# Antibody variants against a Ferrovibrio DUF2849 protein

The target was a DUF2849 domain-containing protein from Ferrovibrio. Its site comprised one face of a helix and the neighboring strands and loops, and the binder was an antibody Fv. All structures and effects on binding described here were predicted by computation, and none was measured.

Target sequence: MAKAPKLNSQPQIVTANDLRSGDTVYLTVTGGWTRRIAEAAVVANVEAGAALLAEAEAQAKQNIVVAPYLIPVDASVTPPKPIQYREVLRAEGPSTETRPAA

Starting design: VH: QVQLVQSGAEVKKPGASVKVSCKASGYTFTDYAINWMRQAPGQGLEWMGWIIPYSGVATYADKFQGRVTFTLDTSISTAYMELSRLRSDDTAVYYCARAVYGRDVRYVFDIWGQGTLVTVSS VL: DVVMTQSPLSLPVTLGQPASISCRSSQSLVPSDGGNQLHWYLQKPGQSPQLLIYEASKRASGVPDRFSGSGSGTDFTLKISRVEAEDVGVYYCMQKLIFKYTFGQGTKLEIK

This is the structural model for those sequences.
């Protein structure tokens, strides 16, 4: 991990899985979902992310995505890079998870 | 029948507060965000902010930050908007509306309350 | 901040004639997700607003097919192919970014 242990103070994005495809997706500033982490809405910290996550959770209740959550990113680089290695793997394509048929 | 029913008209003096209620029926209250708008006489619609009922998280438009508070009573499927330190230019009809998310319908207000006139006068 | 600009602000129309209302956003929306987050509402006299068109071009349930929407990016148009008396009211465009909704100023349609 490249950052200090205070992950909640780092910039945050919301990730989830698309309900139908199972693809890893990221919440955008227009409230859409993208497979491209470069297009993710970035907020300054976990507290600033509360509204972003609440938006995503409202969409999950509407069966658009599954299991939305905040993740910390290094926003000093482009595209933003997840701090946690698991999330780097999810962002970069194939993971240990199978893509669901939907 | 899905509906939002708001509390009745109010007359207030400058400096007072007003609390408008918005009662939901016909759907699961915690499934949809509640948005608040207002419309001054002869003017257009103005968004004030929103609240997510299942989490209680609220977001306020910058213009209203510090003067408006959104609250909930989920046991009676009701949202509240309280506006403090009222001025005469807060005279408006206040609306609640639910926001809908779907695969083909996102971020739209499909159901609106009937409106609550708040008059602020000396 | 995003500004939504409607034109015209006042639209007197002869009954049975077409009408066109434009809405321009000061910023383009996120392009890659394909969604136009531009919606149209109609507020009839004495009523609450009602959804008319969503995602730029999709008619809400119960909306007659004489209403159509088009546009993308920053420029959007609502058209009524043949204005009827029940179409009188104020038309608002609205867009959403994750943290805020923004309405246009409204276009008052009236029969002349």
């Amino acid at each position: 991990m490249a950052k200090a242990p205070k992950l909640n103070s780092q910039p945050q994005i919301v990730t989830a899985n698309d309900l139908r495809s199972g693809d890893t997706v990221y919440l955008t500033v227009t409230g859409g979902w993208t497979r491209r982490i470069a297009e993710a809405a970035v907020v300054a910290n976990v507290e600033a992310g509360a509204a972003l996550l609440a938006e995503a959770e409202a969409q999950a209740k509407q069966n658009i995505v599954v299991a939305p959550y905040l993740i910390p990113v290094d926003a000093s680089v482009t595209p933003p890079k997840p701090i946690q290695y698991r999330e780097v793997l999810r962002a970069e394509g194939p993971s240990t998870e199978t893509r669901p048929a939907a | 029948q899905v509906q939002l029913v708001q509390s009745g008209a109010e007359v207030k003096k400058p400096g007072a507060s007003v609390k408008v209620s918005c009662k939901a029926s016909g759907y699961t209250f915690t499934d949809y965000a509640i948005n608040w708008m207002r419309q001054a006489p002869g003017q257009g619609l103005e968004w004030m902010g929103w609240i997510i009922p299942y989490s209680g998280v609220a977001t306020y438009a910058d213009k209203f930050q510090g003067r408006v508070t959104f609250t909930l009573d989920t046991s009676i499927s009701t949202a509240y908007m309280e506006l403090s330190r009222l001025r005469s230019d807060d005279t408006a009809v206040y609306y609640c509306a639910r926001a809908v998310y779907g695969r083909d319908v996102r971020y739209v207000f499909d159901i609106w309350g009937q409106g609550t006139l708040v008059t602020v006068s000396s | 901040d995003v500004v939504m600009t409607q034109s015209p602000l006042s639209l007197p129309v002869t009954l049975g004639q077409p009408a066109s209302i434009s809405c321009r956003s000061s910023q383009s929306l996120v392009p890659s997700d394909g969604g136009n987050q531009l919606h149209w509402y109609l507020q009839k006299p004495g009523q609450s607003p009602q959804l008319l068109i969503y995602e730029a071009s999709k008619r809400a349930s119960g909306v007659p097919d004489r209403f159509s929407g088009s546009g993308s990016g920053t420029d959007f148009t609502l058209k009524i192919s043949r204005v009827e008396a029940e179409d009188v009211g104020v038309y608002y465009c609205m867009q959403k970014l994750i943290f805020k909704y923004t309405f246009g100023q409204g276009t008052k349609l009236e029969i002349k």

Numbering is sequential along each chain. Binder residues are marked heavy or light, and unmarked residues belong to the target.

## CDR-H2 and CDR-L3

The first variant combined Y to S at heavy position 54, K to R at light position 96 and I to L at light position 98. Heavy Y54 had rested against K61, and light K96 had formed a salt bridge with E55. Light I98 had touched L27, V29, L52 and E55, with a backbone hydrogen bond to V29. The variant was predicted to bind better and became the running best. The salt bridge and backbone bond persisted, heavy S54 had no steady partner, and heavy W50 reached A51. The loops may have settled more comfortably, although no single mutation could be credited.

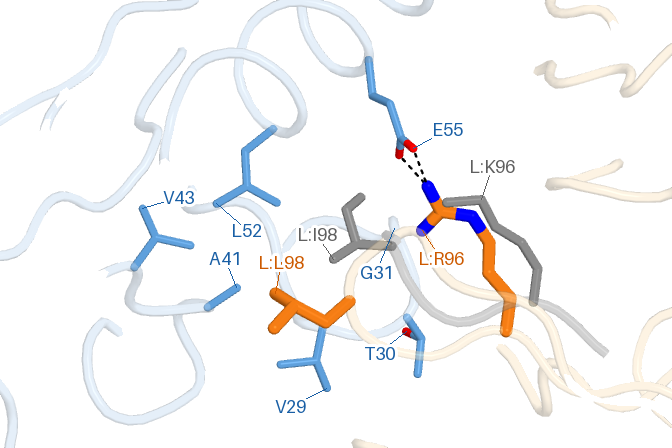
Light I98L and K96R near target V29, L52 and E55, with old side chains gray, new ones orange and target residues blue. Only one of the repeated predictions is pictured each time, with dashes for its possible hydrogen bonds; a bond that most other predictions lack is treated as absent in the text.

## CDR-H3 and CDR-L1

Heavy R106, which only grazed G31, G32 and W33, was mutated to I. Predicted binding was far worse, and no reliable placement on the target emerged. Such faint contacts did not explain the loss, though a branched hydrophobic residue may have distorted the loop.

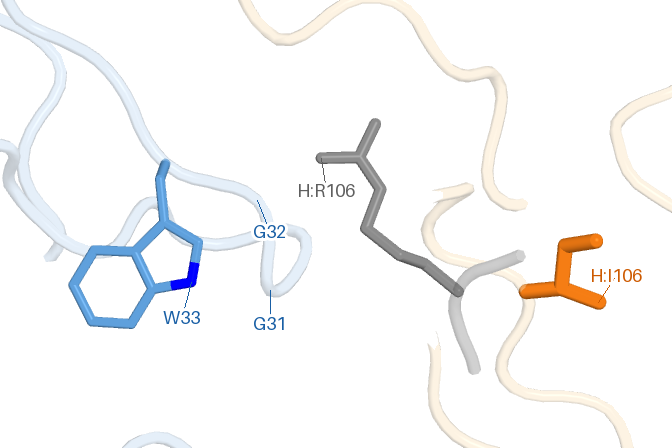
Heavy R106I beside target G31, G32 and W33.

Mutation of Y to E at heavy position 101 replaced a ring lying against A58 and Q62. It was predicted to destabilize the complex severely, leaving the binding geometry uncertain. A carboxylate probably covered the helix poorly and may have been repelled by E55.

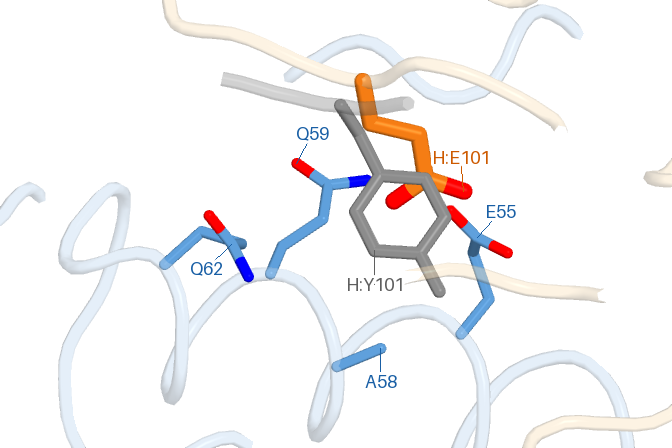
Heavy Y101E with target E55, A58, Q59 and Q62.

At light position 33, D to V replaced a residue that hydrogen-bonded to T28 and T30 and touched G32. Predicted binding was essentially unchanged, and the mutation was not retained. The valine merely brushed W33, suggesting that the lost bonds had offered little advantage over bonds to water.

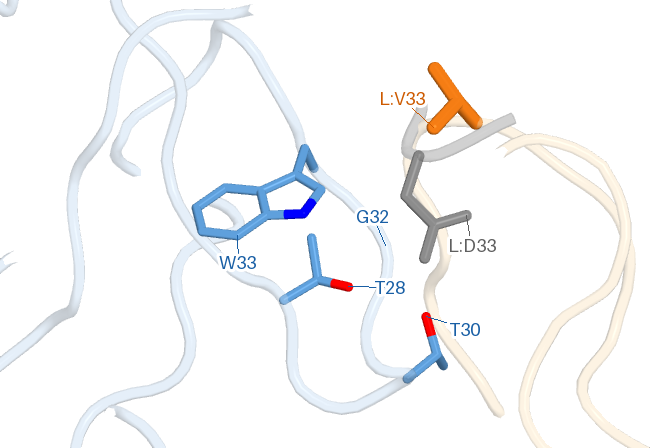
Light D33V near target T28, T30, G32 and W33.

Heavy Y107, which lay against G31 and E55 and hydrogen-bonded to E55 and Q59, was changed to K. This was predicted to diminish binding greatly. The complex could not be modelled with confidence, so the cause remained unclear.

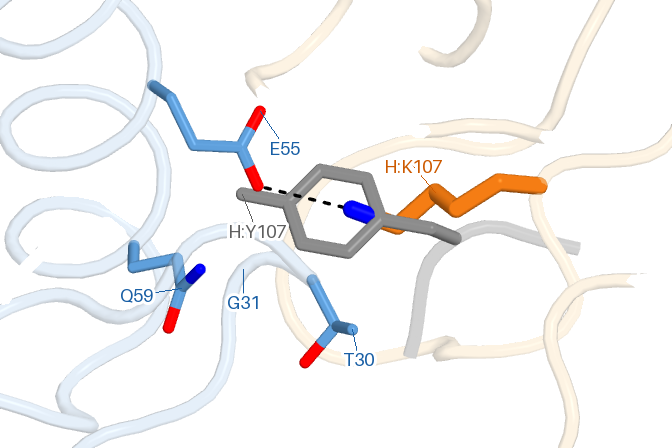
Heavy Y107K with target G31, E55 and Q59.

## The helix face and adjacent strands

The next variant carried Y to F at heavy position 32 and I to Y at heavy position 52, where the old residues touched Q62 and A54, respectively. The pair was predicted to boost binding and was carried forward. Heavy F32 stayed on Q62, while heavy Y52 spread across A54, E55 and A58. Small alanines leave a helix surface open to a broad ring, which plausibly contributed.

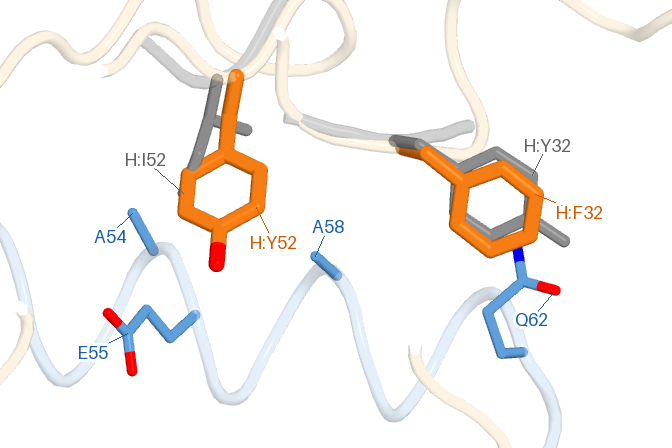
Heavy I52Y and Y32F with target A54, E55, A58 and Q62.

Y to S at heavy position 107 was paired with L to F at light position 98. The tyrosine had contacted G31, E55 and Q59, and the leucine V29. Predicted binding was about the same, so the running best stood. Heavy S107 made no lasting contact, light F98 held V29, and the salt bridge from heavy D31 to K61 disappeared. Heavy Y101 gained a hydrogen bond to E55 and heavy Y52 reached E57, perhaps compensating.

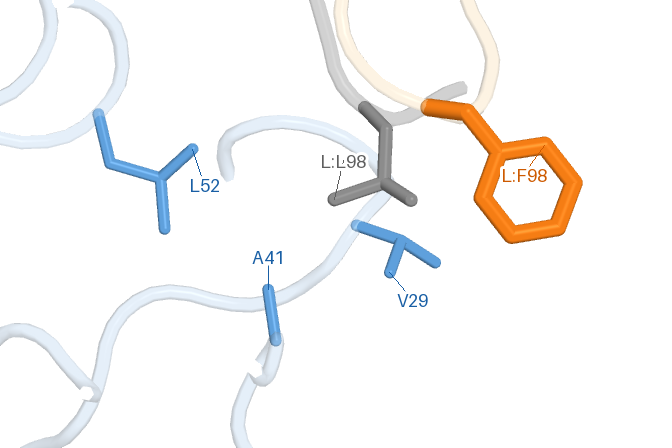
Light L98F near target V29, A41 and L52.

In the light chain, D to T at position 33 accompanied L to I at position 98. The aspartate had engaged T28 and G32, and the leucine V29. This variant was predicted to bind worse. Light T33 bonded to the W33 backbone instead, while light I98 preserved the V29 contacts. Since light position 33 had tolerated valine, the isoleucine may have been responsible, but it was not tested alone.

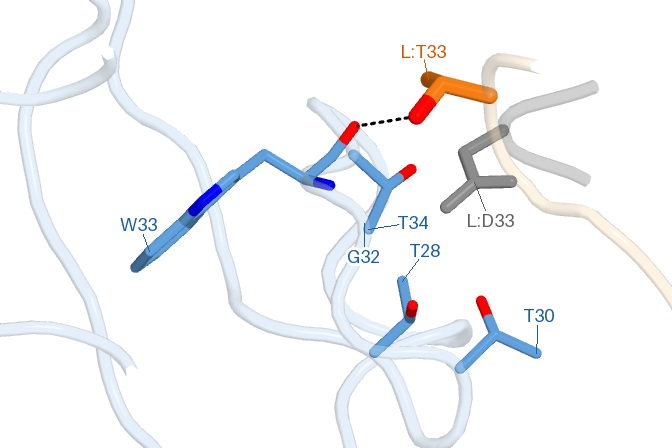
Light D33T beside target T28, G32 and W33.

Another variant combined S to D at heavy position 54, Y to R at heavy position 107 and L to K at light position 98. The serine had grazed K61, the tyrosine had met G31, E55 and Q59, and the leucine had held V29. Predicted binding hardly moved, and none was kept. Heavy D54 formed a salt bridge with K61, heavy R107 bonded to the T30 and G31 backbone, and heavy Y101 again reached E55. Light K98 kept only the backbone bond. Lost packing on V29 and A51 may have offset the gains.

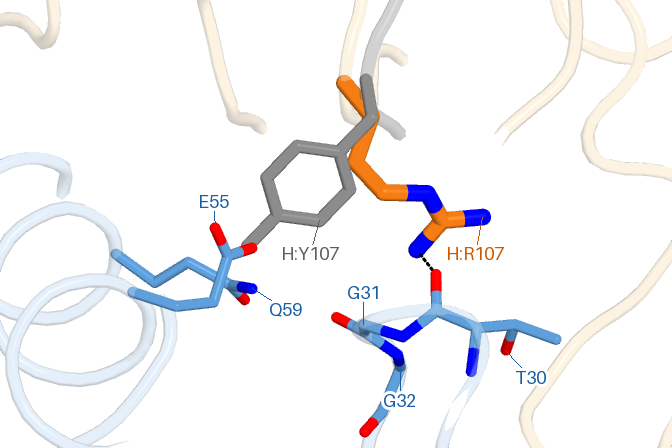
Heavy Y107R with target T30, G31, E55 and Q59.

Reverting Y to I at heavy position 52 removed the ring spanning A54, E55 and A58. The reversion was predicted to destabilize the complex. Isoleucine reached both alanines but not E55, supporting the inference that the tyrosine's broader coverage mattered.

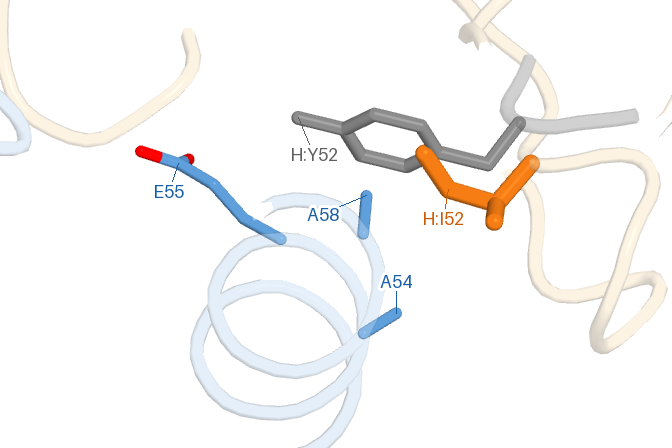
Heavy Y52I against target A54, E55 and A58.

At heavy position 55, S to F enlarged a residue that scarcely reached A54. It was predicted to diminish binding, even though the ring lay against A54 and E57. The added contacts did not account for this result.

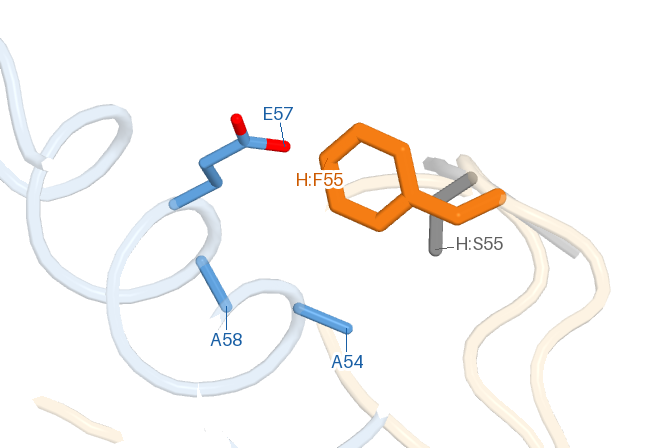
Heavy S55F near target A54, E57 and A58.

## CDR-H3 and the light chain around T30 and E55

Y to E at heavy position 107 was made together with D to N at light position 33. The former residue had contacted G31, E55 and Q59, and the latter T28 and G32. The variant was predicted to bind far worse. Heavy E107 still touched G31 but placed its negative charge near E55, and light N33 made only glancing contacts. Repulsion was a likely cause, although neither mutation was isolated.

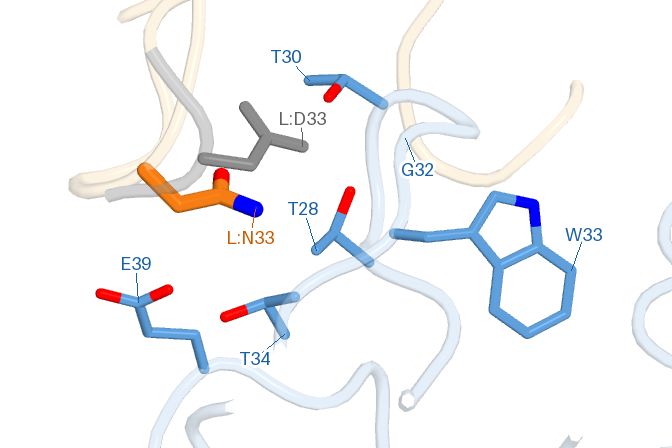
Light D33N with target T28, W33, T34 and E39.

Two heavy-chain rings were replaced together, by Y to L at position 101 and Y to T at position 107. The first had covered A58 and Q62, and the second G31, E55 and Q59. A large destabilization was predicted. Heavy L101 retained only A58, heavy T107 had no stable partner, and heavy D31 lost its salt bridge to K61. Leucine could not hydrogen-bond to E55, so the compensation suggested earlier was presumably unavailable.

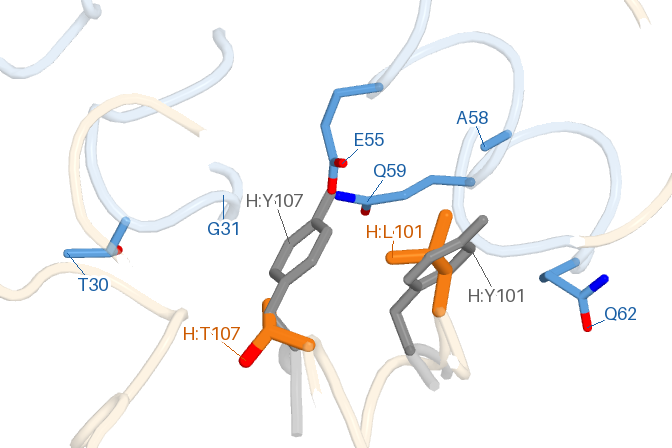
Heavy Y101L and Y107T near target G31, E55, A58 and Q62.

Heavy R106, by then resting on G32, was mutated to K. The variant was predicted to bind about equally well and was not adopted. Lysine made no persistent contact, so its contrast with isoleucine suggested that flexibility or positive charge mattered more than a particular interaction.

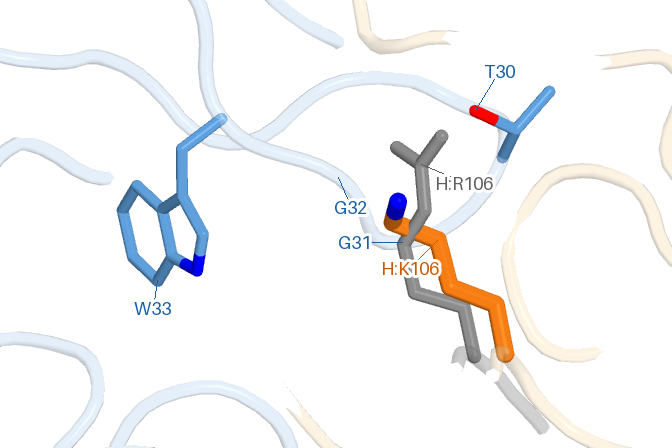
Heavy R106K beside target G31, G32 and W33.

At light position 96, where arginine paired with E55, R to K restored the starting residue. This was predicted to stabilize the complex and gave a new running best. Lysine kept the salt bridge, while heavy Y101 lost Q62 and heavy R103 lost a salt bridge to D18, so the contacts offered no clear explanation. The first variant's gain had therefore probably come from its other mutations.

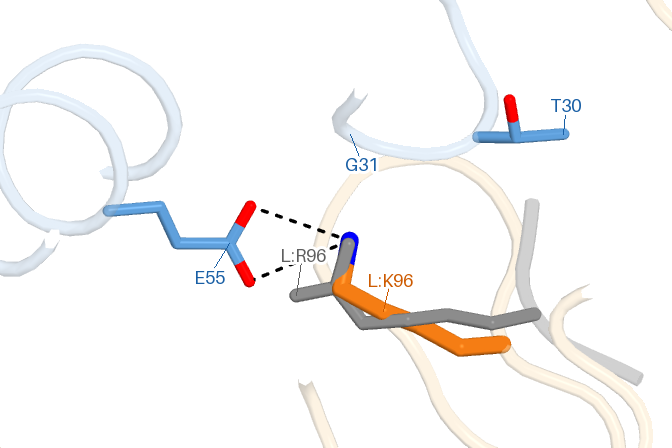
Light R96K with target T30, G31 and E55.

G to N at light position 35 added a side chain where glycine had only skimmed T30. The mutation was predicted to boost binding and was retained. Asparagine made similarly faint contact, so the benefit may have arisen within CDR-L1 itself.

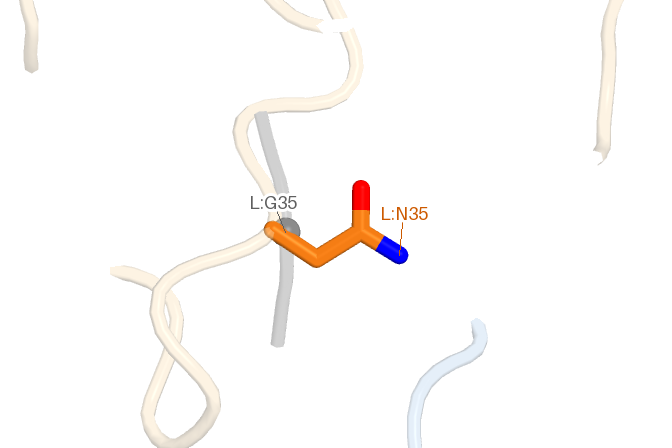
Light G35N, with no target residue near enough to be drawn.

Y to I at heavy position 52 was combined with Q to L at light position 37 and L to I at light position 98. The tyrosine had covered A54 and A58, the glutamine T30, and the leucine V29 and L52. Far worse binding was predicted, with no dependable model of the complex. Heavy I52 had already been unfavorable alone, and the light-chain mutations may have compounded its effect.

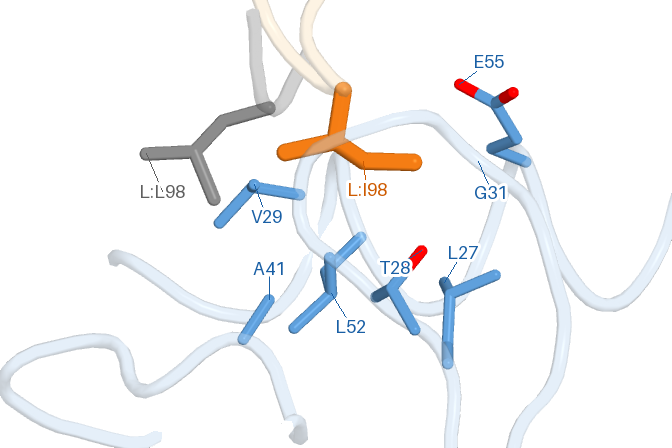
Light L98I near target L27, V29, L52 and E55.

Heavy Y101, then lying against A58 and Q59, was changed to H. This was predicted to diminish binding sharply. Histidine touched the same residues, but heavy R106 lost its hydrogen bond to Q59 and heavy V57 left A50, while heavy R103 gained contacts. These shifts did not readily explain so large a loss, and the smaller, more polar ring may simply have packed less well.

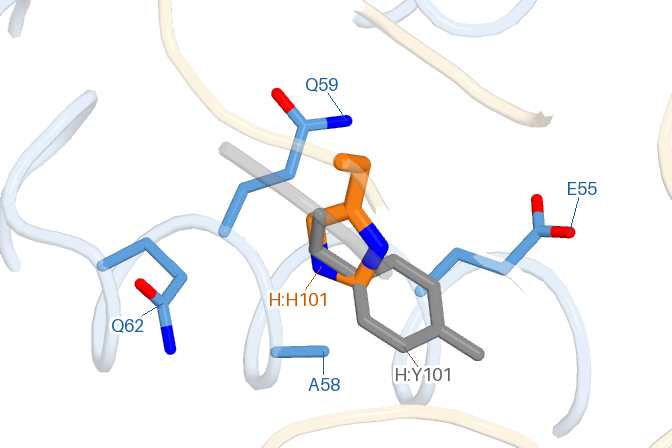
Heavy Y101H with target E55, A58, Q59 and Q62.

## The whole interface

The best design carried heavy Y32F, I52Y and Y54S with light G35N and I98L. It was predicted to bind far better than the start, and its interface was modelled with confidence.

Final design: VH: QVQLVQSGAEVKKPGASVKVSCKASGYTFTDFAINWMRQAPGQGLEWMGWIYPSSGVATYADKFQGRVTFTLDTSISTAYMELSRLRSDDTAVYYCARAVYGRDVRYVFDIWGQGTLVTVSS VL: DVVMTQSPLSLPVTLGQPASISCRSSQSLVPSDGNNQLHWYLQKPGQSPQLLIYEASKRASGVPDRFSGSGSGTDFTLKISRVEAEDVGVYYCMQKLLFKYTFGQGTKLEIK

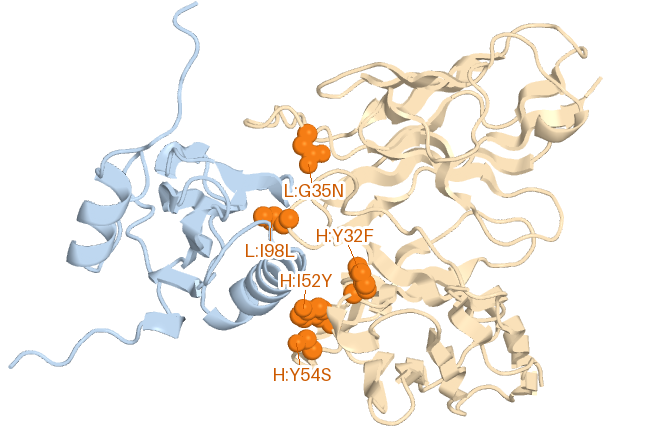
The final complex, with the target pale blue, the binder pale orange and side chains that differ from the start as orange spheres.

On the helix, the predictions favored tyrosines at heavy positions 52 and 101, covering A54, A58 and Q59, and lysine over arginine at light position 96, opposite E55. Light position 98 supplied a backbone bond to V29 with several side chains, and the best design had leucine there. Asparagine was preferred to glycine at light position 35, and heavy position 106 suited a long, positively charged residue. Tyrosine at heavy position 107 bridged G31 and Q59, although serine and arginine were tolerated alongside other mutations.

The predictions argued against replacing heavy Y101, and against phenylalanine at heavy position 55, isoleucine at heavy position 106, and lysine or probably glutamate at heavy position 107. Isoleucine at light position 98 was also suspect, though never isolated.